# Side-chain replacements in a minibinder against a DUF2441 protein

The target is a DUF2441 domain-containing protein from Enterobacteriaceae. Its site combines a largely hydrophobic helical surface, bordered by arginines, with a neighbouring strand and a loop bearing tryptophan and aspartates.

Target sequence: MAIYYTLDRSAQCESDQIFTYEMIAPNDWLRNDDGTLMGFAVSRHGKQYLNGSLHNNPNSNNVAIEFIFELIRRQHFPDKTTRFCCMFAAETLEGAQAFRATTQWNRPYKIFSIEHNGPIHRGDMNLLSSSGNMFEVERRAMAYWCGETYEMYPGYQPYWEILIPLPVRMGKIVQNIA

Starting binder sequence: RDLEEFLLLIALFANLFDDDDDDFSDESRAQFKLFFKLLDDLFSNLPKYSDPSEFDSLKRIYDRFRRRMEDRLR

Co-folded model of the target and the binder:
């Protein structure tokens, strides 16, 4: 049993709340053979990236980067949990606090503990970068899914995140900033 | 399941096209063509299943998706 820490940017989650998949039909032209809209069971992160526009979301990565990372996962690491069907967490309280964008420093938030017994993925989230050409992005995606990192430049610091497969039960509130 | 995860990739890629920006740069066009090639390779390597109707359905969906995206890049 390991303990992780997750950031609730909304400050609206409660202890013992269970997070699971949400069914999303992201567009009106992607349809099943019977003509019904195609739905996808995804996390909040997946919903954000499937529901169209990401403008005005300071916590979002570039959609192309998220796509490449998922493509590499699917191609080379099919047993790893997809970023679109997981909860993101950190190994420390400080790590979870650092998930906040600087533009959000004055906003309320909560941090929860999560007790988890099972597989996780530990990846360096600073590798999700649009820097460089597509081969450099692919190299970073390979390292991310291997659970490895490398010093892209002098003074580079990894930022380790934990992908916890859904469903996830929120634990105790360990920080509550109104 | 592999098929559901492949469909998720299609949905993510479709979101890149569903922006209102129809004026693609040469760099963006080359990037999307690379993504098509990678998706084609993934699709061709999907494992066969005991339920071939699921695979046939996936193939029809992917062919429709592929045609739509090619038309958008013209």
């Amino acid at each position: 049993m390991a303990i992780y820490y997750t950031l609730d940017r909304s400050a609206q989650c409660e202890s013992d709340q269970i997070f699971t998949y949400e069914m999303i039909a992201p567009n009106d032209w992607l349809r099943n053979d019977d003509g019904t809209l195609m739905g996808f069971a995804v996390s909040r992160h997946g919903k954000q990236y499937l529901n169209g526009s990401l403008h005005n979301n300071p916590n979002s990565n570039n959609v192309a980067i998220e796509f490449i990372f998922e493509l590499i996962r699917r191609q080379h690491f099919p047993d790893k949990t997809t970023r679109f069907c997981c909860m993101f967490a950190a190994e420390t309280l400080e790590g979870a606090q650092a998930f906040r964008a600087t533009t959000q420093w004055n906003r309320p938030y909560k941090i929860f503990s999560i007790e988890h017994n099972g597989p996780i993925h530990r990846g360096d989230m600073n590798l999700l970068s649009s820097s460089g050409n597509m081969f450099e992005v692919e190299r970073r995606a390979m390292a991310y899914w291997c659970g490895e990192t490398y010093e892209m430049y002098p003074g580079y610091q990894p930022y380790w995140e934990i992908l916890i497969p859904l469903p996830v039960r929120m634990g105790k509130i360990v920080q509550n900033i109104a | 399941r592999d098929l559901e995860e492949f469909l998720l990739l299609i949905a993510l890629f479709a979101n890149l096209f569903d922006d209102d920006d129809d004026d693609f740069s040469d760099e963006s066009r080359a990037q999307f063509k690379l993504f098509f090639k990678l998706l084609d390779d993934l699709f061709s390597n999907l494992p066969k299943y005991s339920d071939p109707s699921e695979f046939d359905s996936l193939k029809r969906i992917y062919d429709r998706f592929r045609r739509r995206m090619e038309d958008r890049l013209r």

The binder has 74 residues. Its helix 1 runs across target Phe40, Phe67 and Phe84, helix 2 covers target Ile68, Leu71 and Met134, and helix 3 meets the loop around target Trp29. All structures and binding outcomes described here come from computational prediction, not measurement. Each round makes a replacement in the baseline, the best design so far.

## Helix 3 and the tryptophan loop

Round 1 changes binder Phe65 to Leu, and predicted binding is weaker than for the baseline. Phe65 rests against target Trp29, whereas the variant cannot be placed reliably on the target. Leucine is still hydrophobic, so the loss may reflect the value of a broad aromatic ring against the indole.

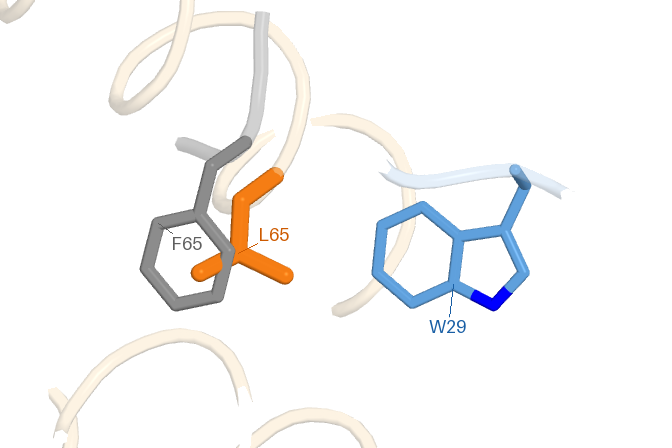
Binder Phe65 to Leu, with the old side chain in gray, the new one in orange and target Trp29 in blue. These views use one predicted model apiece and draw its polar contacts as dashes; only those that persist from model to model count as bonds in the text.

## Helices 1 and 2 on the helical surface

In round 2, binder Asp2 to Ser is predicted to harm binding. Asp2, at the start of helix 1, lies against target Arg74 and forms a salt bridge with it. The variant's contacts are uncertain, but a neutral serine cannot supply that charge pairing, which plausibly accounts for the decline.

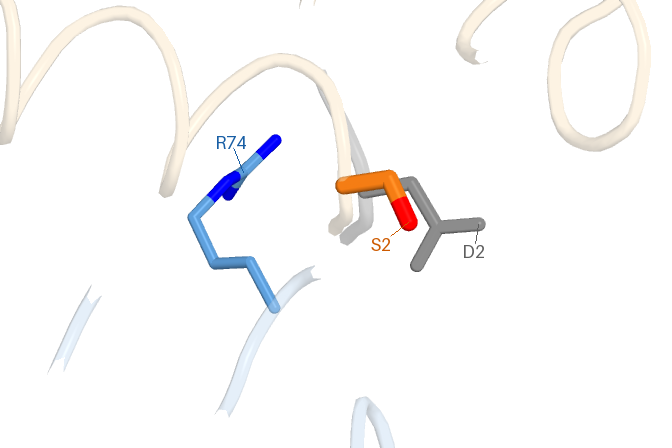
Binder Asp2 to Ser beside target Arg74.

When round 3 changes binder Phe13 to Lys, computed affinity falls. Phe13 in helix 1 packs against target Phe67, and no dependable arrangement emerges for the variant. Lysine probably fits poorly because its charge would have to shed water to occupy this nonpolar surface.

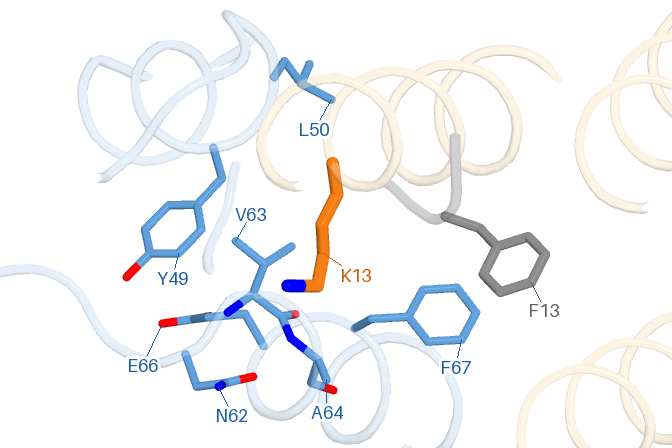
Binder Phe13 to Lys, overlaid on the baseline pose, with target residues including Tyr49, Val63, Glu66 and Phe67.

Against the baseline, binder Leu38 to Phe in round 4 is predicted to give a poorer binder. Leu38 in helix 2 meets target Leu71, while the variant's position is unresolved. A larger, more rigid ring may be difficult to accommodate at this point between the helices.

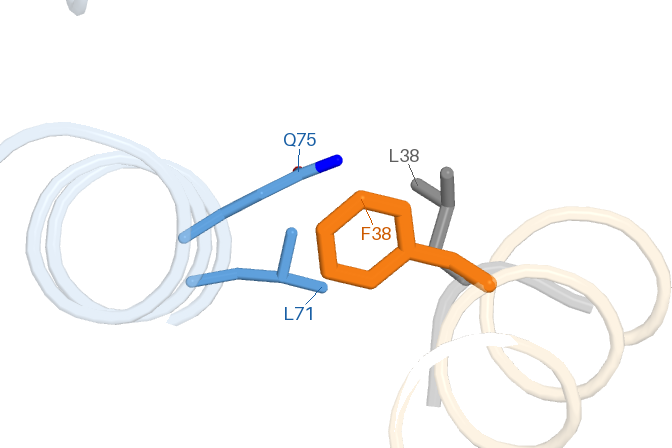
Binder Leu38 to Phe, overlaid on the baseline pose, with target Leu71 and Gln75.

In round 5, binder Leu16 to Glu weakens the modelled association with the target. Leu16 in helix 1 covers target Val63 and Ala64, and the variant has no well-defined placement. Those small nonpolar side chains offer nothing to pair with a carboxylate, so burying glutamate there is likely to be costly.

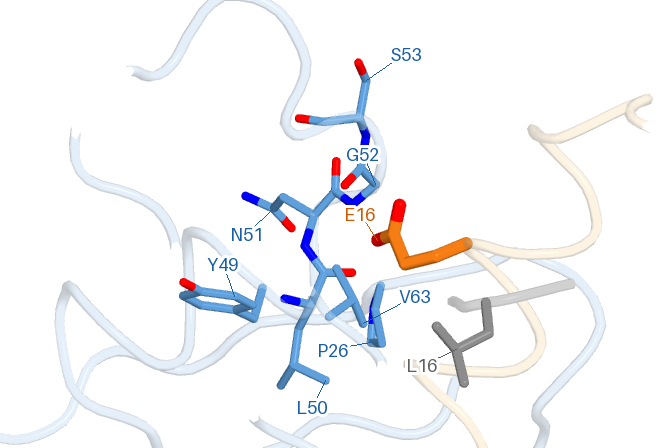
Binder Leu16 to Glu, overlaid on the baseline pose, with target residues including Tyr49, Leu50 and Val63.

Binder Leu16 to Val, in round 6, looks like a step backward in predicted binding. Whether valine retains the contacts with target Val63 and Ala64 is unclear, because the complex is uncertain. Together with the glutamate result, this suggests that the position needs both nonpolar character and the reach of leucine.

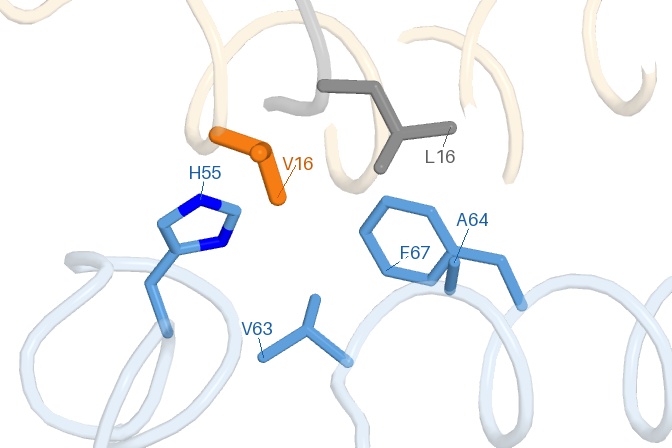
Binder Leu16 to Val with target His55, Val63, Ala64 and Phe67.

With binder Glu5 to Gln in place in round 7, predicted binding is weaker than for the baseline. Glu5 in helix 1 forms a salt bridge with target Arg73, and the variant yields no trustworthy contacts. Glutamine has nearly the same shape without the charge, which points to electrostatics as the likely cause. The starting design remains the baseline.

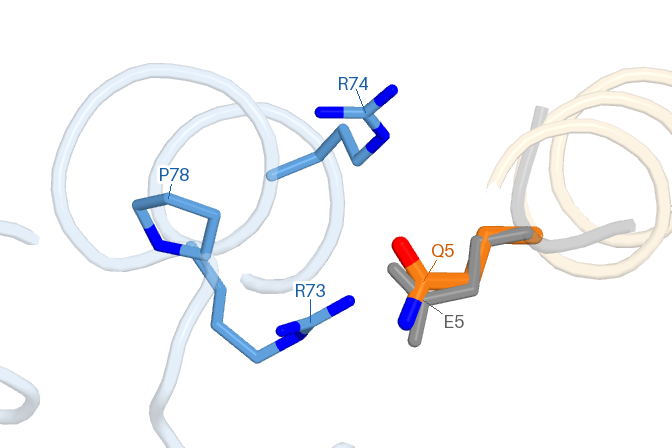
Binder Glu5 to Gln with target Arg73, Arg74 and Pro78.

In round 8, binder Phe35 to Leu is predicted to benefit binding. Both side chains reach from helix 2 to the same hydrophobic patch of target Phe67, Ile68 and Met134. Elsewhere, binder Arg68 gains a salt bridge with target Asp28 and a hydrogen bond to its backbone. Binder Leu39 leaves target Phe67, and binder Ser57 loses its hydrogen bond to target Asp33.

Since the local partners are unchanged, the benefit may arise from a small shift in how the binder sits. Leu35 is carried forward into the baseline.

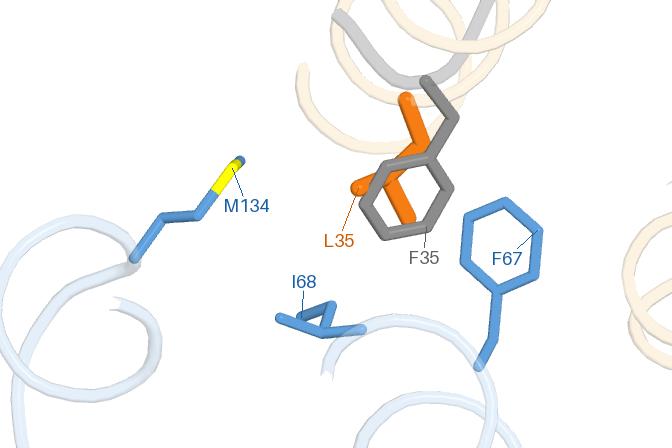
Binder Phe35 to Leu with target Phe67, Ile68 and Met134.

## The binder loop at the arginine edge

When round 9 changes binder Leu46 to Trp, expected affinity falls. Leu46 lies in the loop after helix 2 and only grazes target Arg74. The variant cannot be positioned with confidence, and so marginal an original contact does not explain the loss. Leu46 is retained.

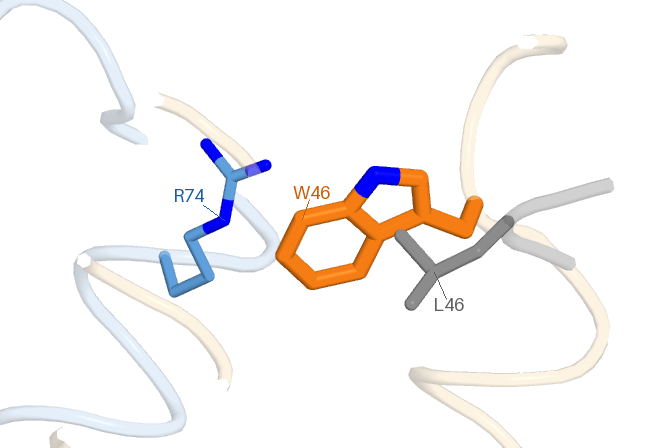
Binder Leu46 to Trp near target Arg74.

## Helix 3 around target Trp29

Against the baseline, binder Phe65 to Val in round 10 is predicted to give a much poorer binder. The baseline sets the phenyl ring against target Trp29, while the variant lacks a reliable binding geometry. Valine is shorter than leucine and less suited to a helix, so it may compromise both packing and backbone stability.

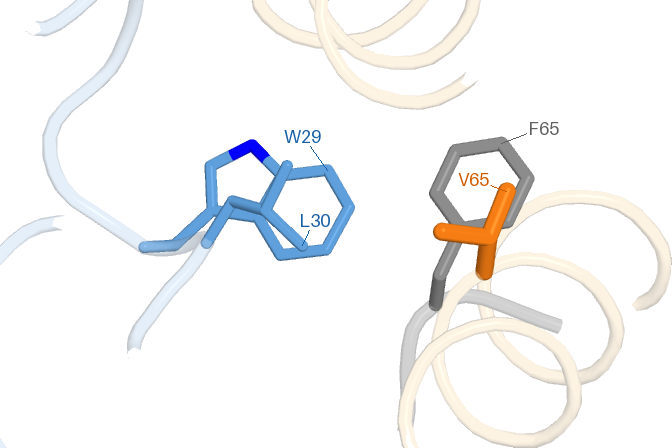
Binder Phe65 to Val with target Trp29 and Leu30.

In round 11, binder Met69 to Tyr leaves the modelled association about as strong as before. Met69 lies against target Trp29, which tyrosine only brushes. Hydrogen bonds appear from binder Asn15 to the backbone of target Gly52 and from binder Ser57 to target Asp33. Meanwhile, binder Arg68 loses its links to target Asp28, and binder Leu35 parts from target Met134. These changes may offset one another, and the baseline keeps Met69.

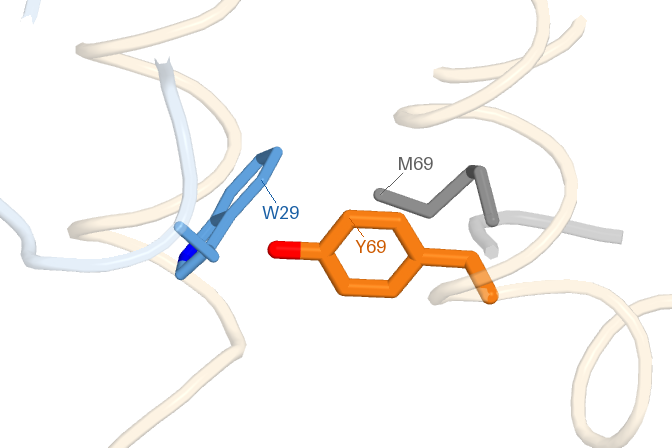
Binder Met69 to Tyr beside target Trp29.

## Helix 2 beside target Leu71

Binder Leu38 to Asp, in round 12, looks like an improvement in predicted binding. Aspartate preserves the contact with target Leu71, and binder Leu42 gains packing against target Gln75. The new carboxylate also lies near target Glu138, a normally repulsive pairing, so the contacts explain the gain only in part.

As phenylalanine is unfavorable here, one interpretation is that a compact side chain lets helix 2 settle more comfortably. Asp38 joins Leu35 in the baseline.

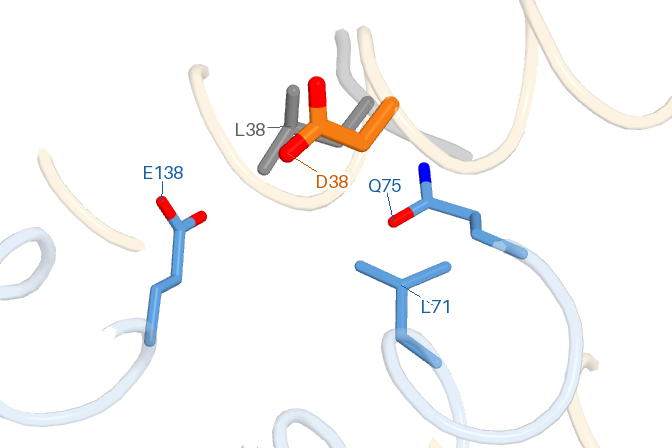
Binder Leu38 to Asp with target Leu71, Gln75 and Glu138.

## Aromatic contacts of helices 3 and 1

With binder Phe65 to Pro in place in round 13, predicted binding is far weaker than for the baseline. The ring facing target Trp29 is removed, and no convincing complex results. Proline also lacks the backbone amide hydrogen that a helix uses for bonding. The losses with leucine, valine and proline are all consistent with a need for a large aromatic side chain on an intact helix 3.

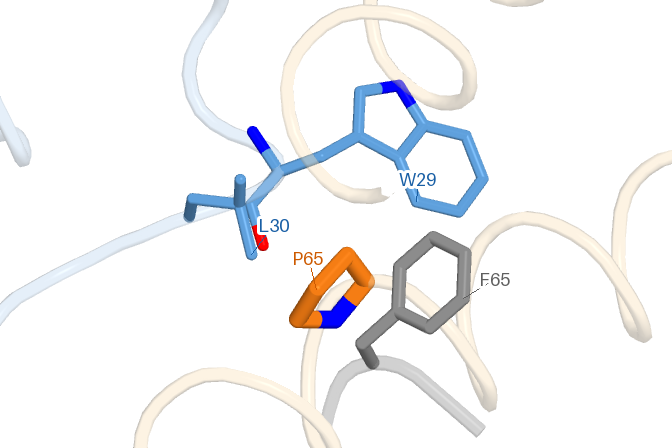
Binder Phe65 to Pro, overlaid on the baseline pose, with target Trp29 and Leu30.

In round 14, binder Phe13 to Leu is of little consequence for computed binding. Leucine still meets target Phe67, although binder Leu34, Leu35 and Asp38 lose their packing against target Met134, Ile68 and Leu71, respectively. Given the decline with lysine, position 13 appears to need hydrophobicity more than aromaticity. The baseline keeps Phe13.

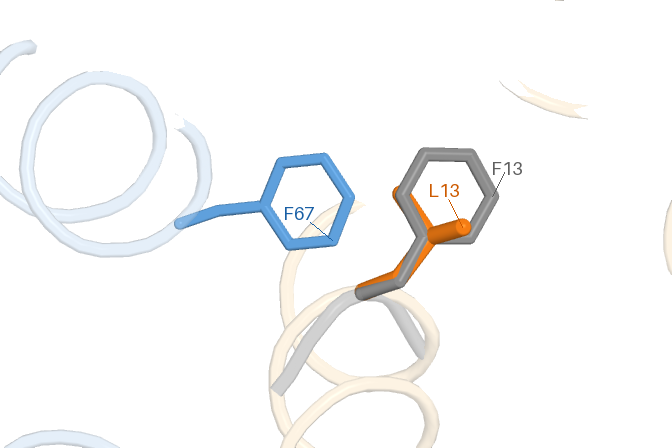
Binder Phe13 to Leu beside target Phe67.

## Along helix 2

When round 15 changes binder Asn45 to Arg, predicted affinity falls sharply. Asn45, at the end of helix 2, has no persistent contact with the target, and the variant's placement is uncertain. The contacts offer no explanation for this large loss, and Asn45 stays.

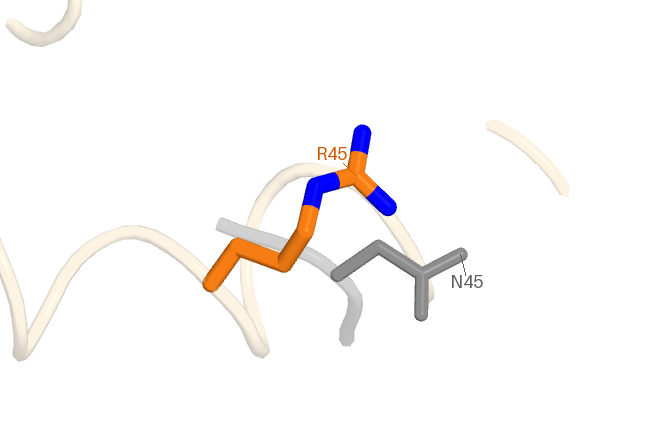
Binder Asn45 to Arg, with no target residue close enough to be drawn.

Against the baseline, binder Leu35 to Trp in round 16 is predicted to give a much better binder. Tryptophan retains the contacts with target Phe67, Ile68 and Met134. At the binder's N-terminus, Arg1 gains packing against target Tyr21, while Glu4 meets target Phe40 and hydrogen-bonds to the backbone of target Ala41. Binder Leu8 and Leu34 lose contact with target Leu50 and Met134, respectively, and binder Asn15 loses its hydrogen bond to the backbone of target Tyr49.

The broad indole may cover the patch more fully. Size alone is an insufficient explanation, however, because leucine outperforms the larger phenylalanine in round 8. Both gains accompany changes at distant contacts, suggesting that position 35 influences the seating of the whole binder. Trp35 is carried forward.

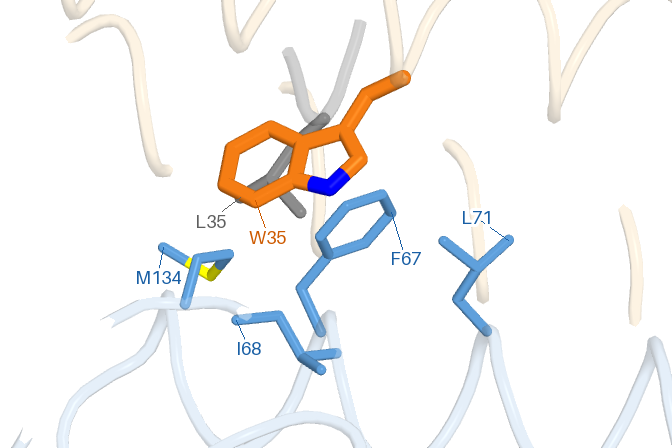
Binder Leu35 to Trp with target Phe67, Ile68, Leu71 and Met134.

## The whole interface

The best design overall differs from the start by Phe35 to Trp and Leu38 to Asp. Its predicted binding is far stronger, and its interface is modelled with confidence.

Final binder sequence: RDLEEFLLLIALFANLFDDDDDDFSDESRAQFKLWFKDLDDLFSNLPKYSDPSEFDSLKRIYDRFRRRMEDRLR

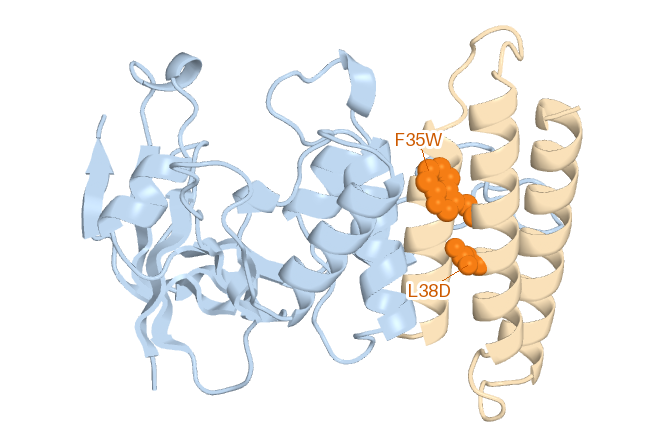
The final complex, with the target in pale blue, the binder in pale orange and the side chains that differ from the start as orange spheres.

The predictions favor a hydrophobic face on binder helix 1. Binder Leu7, Leu8, Leu9 and Leu12, none of them varied here, cover the surface around target Phe40, Phe67 and Phe84. Binder position 13 accepts phenylalanine or leucine, and position 16 prefers leucine. Charged residues border this core: acidic side chains are favored at binder positions 2 and 5, opposite target Arg73 and Arg74, while the untested binder Arg60, Arg64 and Arg68 pair with target Asp33 or Asp28.

On binder helix 2, the predictions favor tryptophan at position 35 together with a compact aspartate at 38. On helix 3, they favor Phe65 against target Trp29, with methionine or tyrosine at 69. They disfavor neutralizing binder positions 2 or 5, placing lysine at 13, shortening or charging 16, enlarging 38 and removing the ring at 65. Arginine at 45 and tryptophan at 46 are also disfavored, although the original binder residues there have little or no contact with the target.